# Substitutions in a minibinder against ribosomal protein uL24

The target was large ribosomal subunit protein uL24 from the PVC group.

Target sequence: MALSRIKKNDTVIVISGTSAGKTGTVLRVDPKKAVAVVGGVNVHKKAVRRTEKQAGGIIEKELPIRLCKLMPYDAEKKTGTRVKAGEKDGKKARVAVNSGKAL

Starting binder sequence: GKKEMKKEAIRLMKKQIRILKKYPIKSPEEFDDALETVMDLQGMVIDVVDEEDEKEFSRTFTNFGKEMAAAAGSYKKQAKVMIKFLNKRIKILQ

Every structure described here, and every gain, loss or lack of change, was computed rather than measured.

## 1. L35K

L35, on the binder's second helix, rested against target C68 and K69. The lysine mutant was predicted to bind far worse than the starting design, and no reliable complex emerged. Lysine probably spoiled a nonpolar contact while bringing positive charge up to target K69.

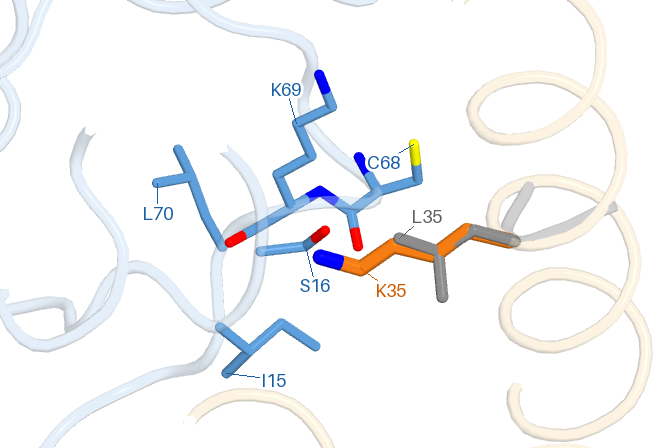
L35K overlaid on the earlier pose, with the old side chain gray, the new one orange, and target residues including C68 and K69 blue. The close-ups each come from a single predicted structure, whose polar contacts are dashed; the description keeps to bonds found in a majority of the models.

## 2. Q78M

Binder Q78, on the fourth helix, hydrogen-bonded to target S16. The calculation strongly disfavored methionine and left the binder's position uncertain. Losing the amide that partnered the serine was the likely cause.

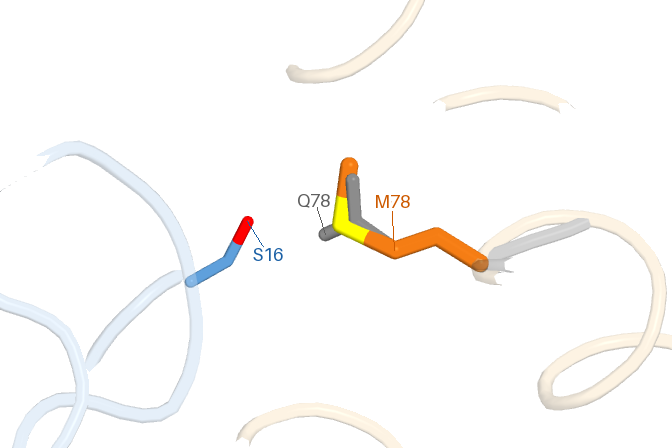
Q78M overlaid on the earlier pose beside target S16.

## 3. F61R+F64I

On the binder's third helix, F61 lay against target M71, T81 and R82, while F64 only grazed I15 and M71. By the model, this mutant was much less likely to bind, and it had no dependable placement. Arginine beside target R82 was a plausible problem, although neither substitution was tested alone.

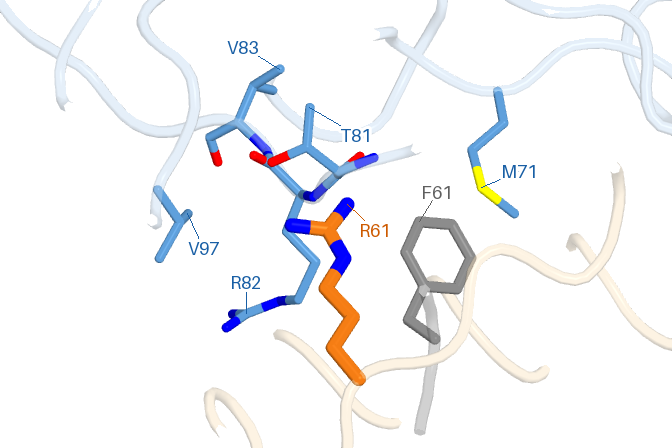
F61R on the earlier pose, near target M71, T81 and R82.

## 4. D32T+E54R

Binder D32, on the second helix, formed salt bridges with target R66 and K69, and E54, on the third, paired with target R82. Replacing both was expected to reduce affinity sharply. No trustworthy pose remained, perhaps because charges complementing a basic surface had been removed or reversed.

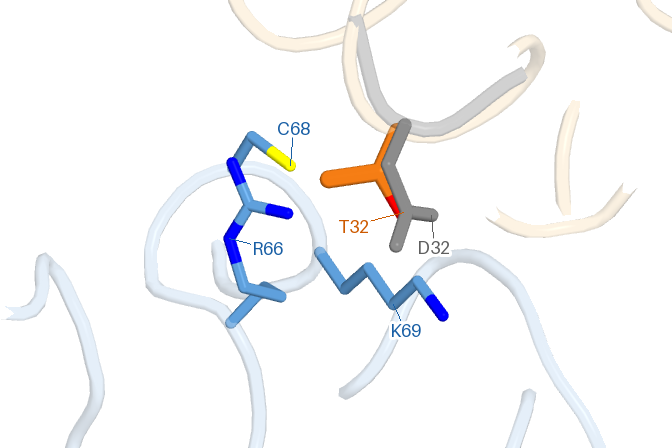
D32T on the earlier pose, near target R66 and K69.

## 5. F31D

The ring of binder F31, on the second helix, leaned on target S16. Aspartate was strongly favored by the calculation, and this mutant became the working design. D31 only brushed S16, but binder D33 gained a salt bridge to target R66. A small acid may have suited this polar, positively charged neighborhood better than an aromatic ring.

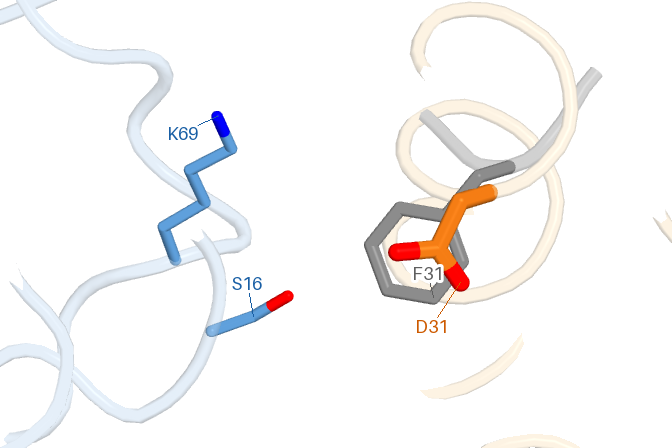
F31D beside target S16 and K69.

## 6. D32Q+T62Y

Binder D32 paired with target R66 and K69, while T62, on the third helix, touched target T79 and hydrogen-bonded to the G80 backbone. Predicted binding was far worse than for the working design, and the binder could not be placed with confidence. The lost charge, the bulky tyrosine or both could have been responsible.

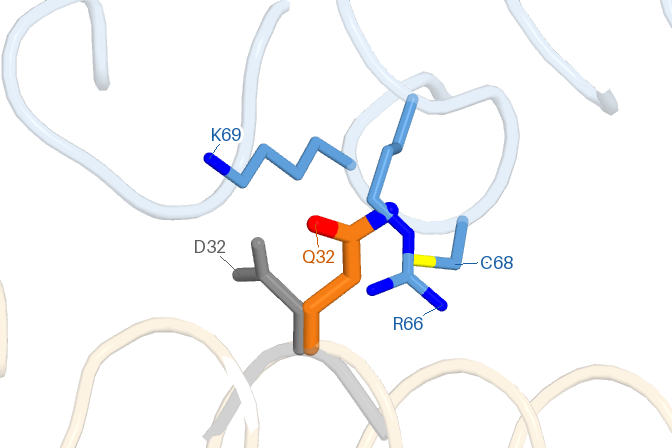
D32Q on the earlier pose, facing target R66 and K69.

## 7. M39Y+F57W

M39, on the binder's second helix, contacted target C68, and F57, on the third, lay along target R82. The model made this mutant much less likely to bind and gave no convincing complex. The larger rings may not have fitted, though their effects could not be separated.

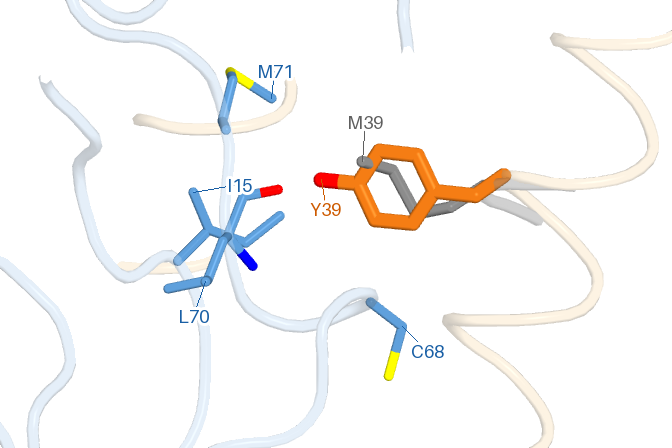
M39Y on the earlier pose, near target I15, C68 and M71.

## 8. D32L+G65S

Binder D32 was salt-bridged to target R66 and K69, and G65, on the third helix, sat just within reach of target I15 and M71. The pair was heavily disfavored by the calculation, with no secure pose. Again the acid at 32 had gone, but crowding by the new serine was also possible.

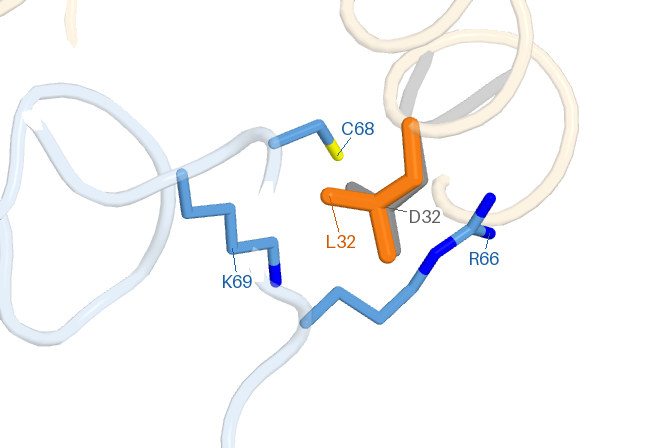
D32L on the earlier pose, beside target R66, C68 and K69.

## 9. L35F

In the working design, L35 nestled against target I15, C68 and K69. Phenylalanine was expected to reduce affinity greatly, and its contacts could not be reliably modelled. Together with L35K, this suggested that the site needed leucine's size and shape as well as its nonpolar character.

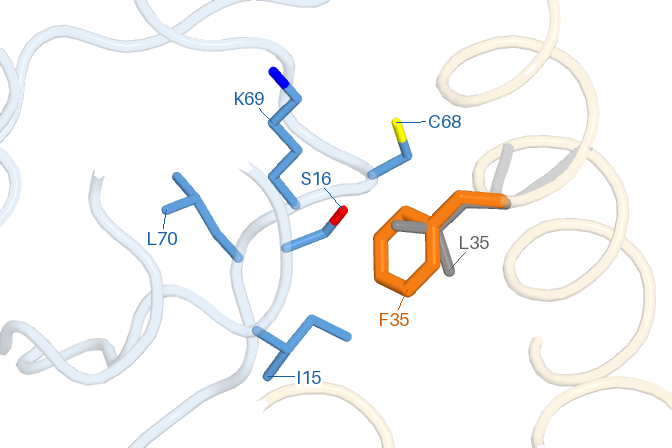
L35F on the earlier pose, among target I15, C68 and K69.

## 10. E54Q+A69I

Binder E54 formed a salt bridge with target R82. Farther along the third helix, A69 touched target I15 and shared a backbone hydrogen bond with it. The mutant was predicted to bind better and became the working design.

Q54 now hydrogen-bonded to R82, while I69 kept the backbone bond and spread across target I13, I15 and G21. Binder D31 also gained a hydrogen bond to target S16. Fuller coverage of a nonpolar patch was an attractive explanation, but neither substitution was isolated.

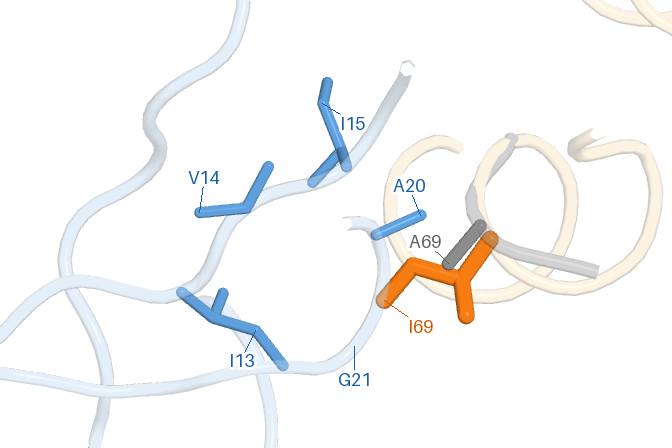
A69I against target I13, I15 and G21.

## 11. E29D+S58A

E29, on the binder's second helix, skimmed target R66, and S58, on the third, hydrogen-bonded to target R82. The calculation disfavored the combination. D29 stayed marginal and A58 scarcely reached R82, although binder I46 now lay against that arginine. Loss of the serine hydroxyl may have mattered, but shortening E29 could also have contributed.

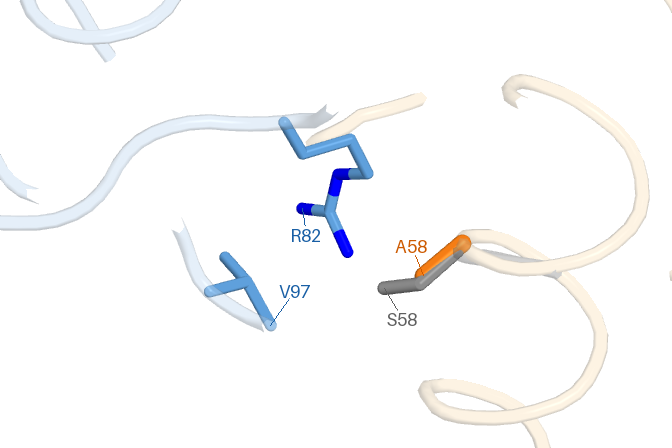
S58A near target R82 and V97.

## 12. G65W

Binder G65 made only glancing contact with target I15 and M71. With tryptophan there, the design was predicted to bind far worse. The indole reached target I15, M71, T79 and G80, but binder D31 lost its hydrogen bond to S16, and binder M39 and F61 lost contact with C68 and T81, respectively. The ring probably acted as a wedge, making contacts at its neighbors' expense.

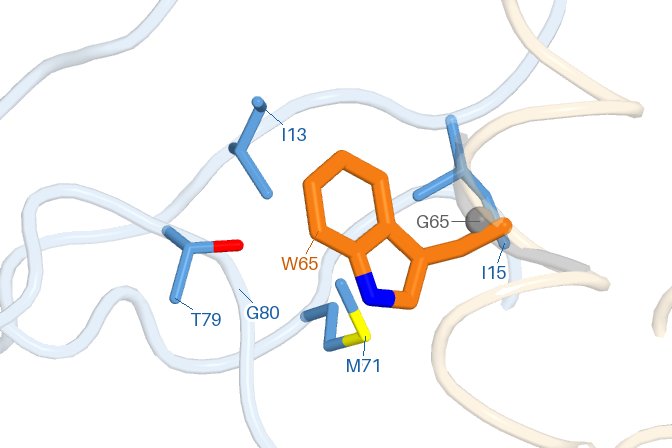
G65W among target I15, M71, T79 and G80.

## 13. L35W+F57Q

Binder L35 fitted against target I15, C68 and K69, and F57 flanked target R82. A large drop in affinity was expected for this mutant, which had no well-defined binding mode. Tryptophan may have overfilled the leucine site, and removing the ring beside R82 may have added to the cost.

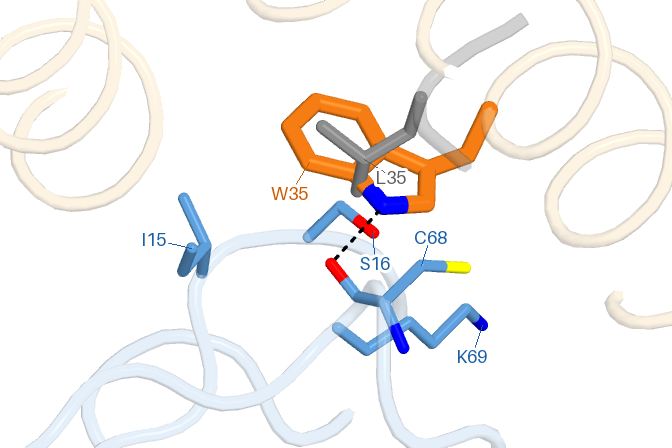
L35W near target I15, C68 and K69.

## 14. D32E

The carboxylate of binder D32 engaged target R66 and K69. Glutamate left predicted binding about the same and was not carried forward. E32 preserved the salt bridges and also lay against K69, suggesting that charge mattered more here than side-chain length.

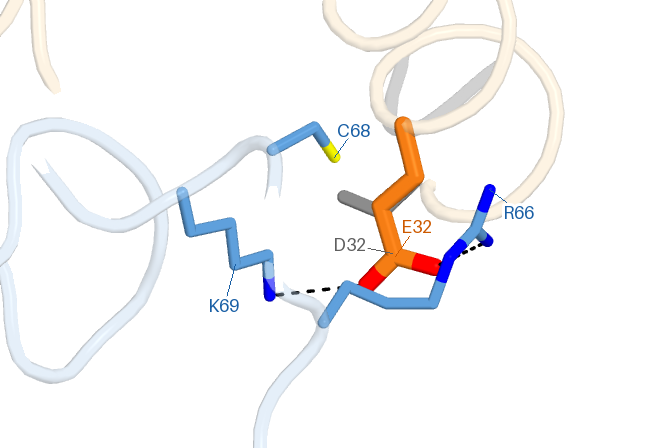
D32E with target R66, C68 and K69.

## 15. G43D+I46D

Toward the end of the binder's second helix, G43 hardly reached target M1, and I46 lightly brushed M1, S4 and R82. The mutant was more likely to bind, by the model, and became the working design.

D43 lay against target R5 in a salt bridge, and D46 engaged target R82 through a salt bridge and a backbone hydrogen bond. Binder M39 also reached R5, while D31 lost its hydrogen bond to target S16. Together, the acids probably turned marginal positions into useful partners for the arginines.

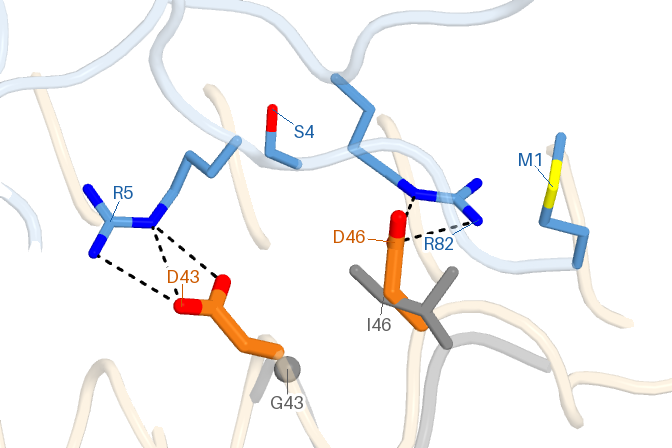
G43D+I46D with target M1, S4, R5 and R82.

## 16. Q54D

Binder Q54 hydrogen-bonded to target R82. The calculation was essentially indifferent to aspartate, so glutamine stayed. D54 formed a salt bridge with R82, which perhaps added little because binder D46 already paired with that arginine.

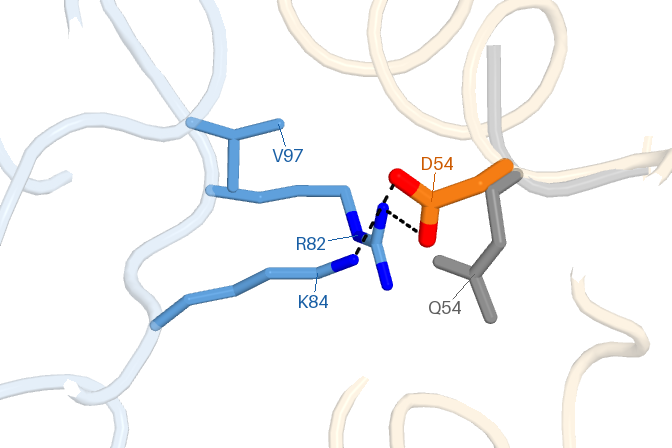
Q54D near target R82, K84 and V97.

## 17. D33Q+S58F

Binder D33, on the second helix, paired with target R66, and S58 hydrogen-bonded to target R82. These substitutions were expected to reduce affinity. Q33 had no lasting contact, whereas F58 spread over target T81, R82, V97 and N98, and binder D47 gained a hydrogen bond to the backbone of target A2. The new contacts apparently did not repay the lost polar interactions.

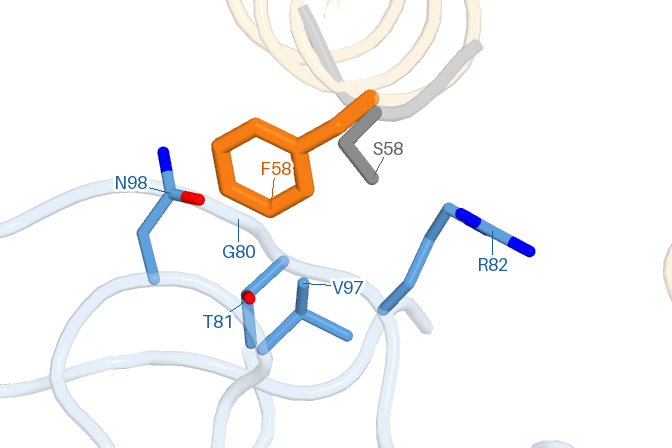
S58F among target T81, R82, V97 and N98.

## 18. D46E+S58N

Binder D46 held target R82 through a salt bridge and a backbone hydrogen bond, and S58 hydrogen-bonded to the same arginine. Predicted affinity hardly changed, and the working design was kept.

E46 retained only the salt bridge, while N58 bonded to R82 and touched target V97. Binder M39 and F64 gained contact with target M71, but D43 no longer lay snugly against target R5. These small gains and losses may have cancelled.

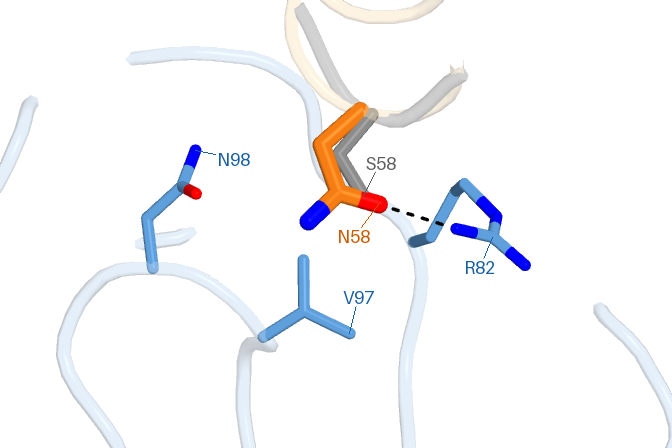
S58N beside target R82, V97 and N98.

## What the target wants from a binder

The best design overall was mutant 15, carrying F31D+G43D+I46D+E54Q+A69I. It was predicted to bind far better than the starting design, with a confidently modelled interface.

Final binder sequence: GKKEMKKEAIRLMKKQIRILKKYPIKSPEEDDDALETVMDLQDMVDDVVDEEDQKEFSRTFTNFGKEMIAAAGSYKKQAKVMIKFLNKRIKILQ

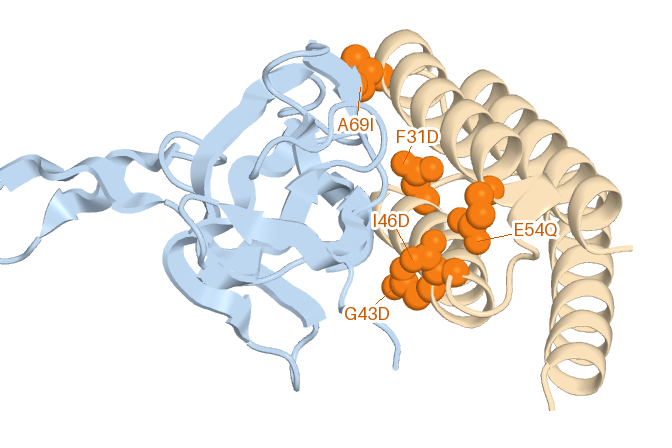
The final complex, with the target pale blue, the binder pale orange and side chains that differ from the start as orange spheres.

The predictions favored an acidic second helix facing the target's basic residues: binder D32, D33 and E36 at R66, D32 also at K69, D43 at R5, and D46 at R82. Glutamate was tolerated at 32 and, alongside S58N, at 46. Aspartate was much preferred to phenylalanine at 31, despite little direct contact.

They also favored closely fitted nonpolar side chains, with binder L35 and M39 at target C68, F57 and F61 around R82, and M68 and I69 over I15. Hydrogen-bonding side chains completed the interface: binder Q54 and S58 at target R82, T62 at G80 and N98, and Q78 at S16. Position 54 did not appear to need a charge.

The clearest things to avoid, by the calculation, were lysine or an aromatic ring at binder position 35, tryptophan at 65 and methionine at 78. Mutants that introduced arginine near target R82, removed the acid at 32 or 33, or made 58 nonpolar were also disfavored, although each carried a second substitution that may have shared the blame.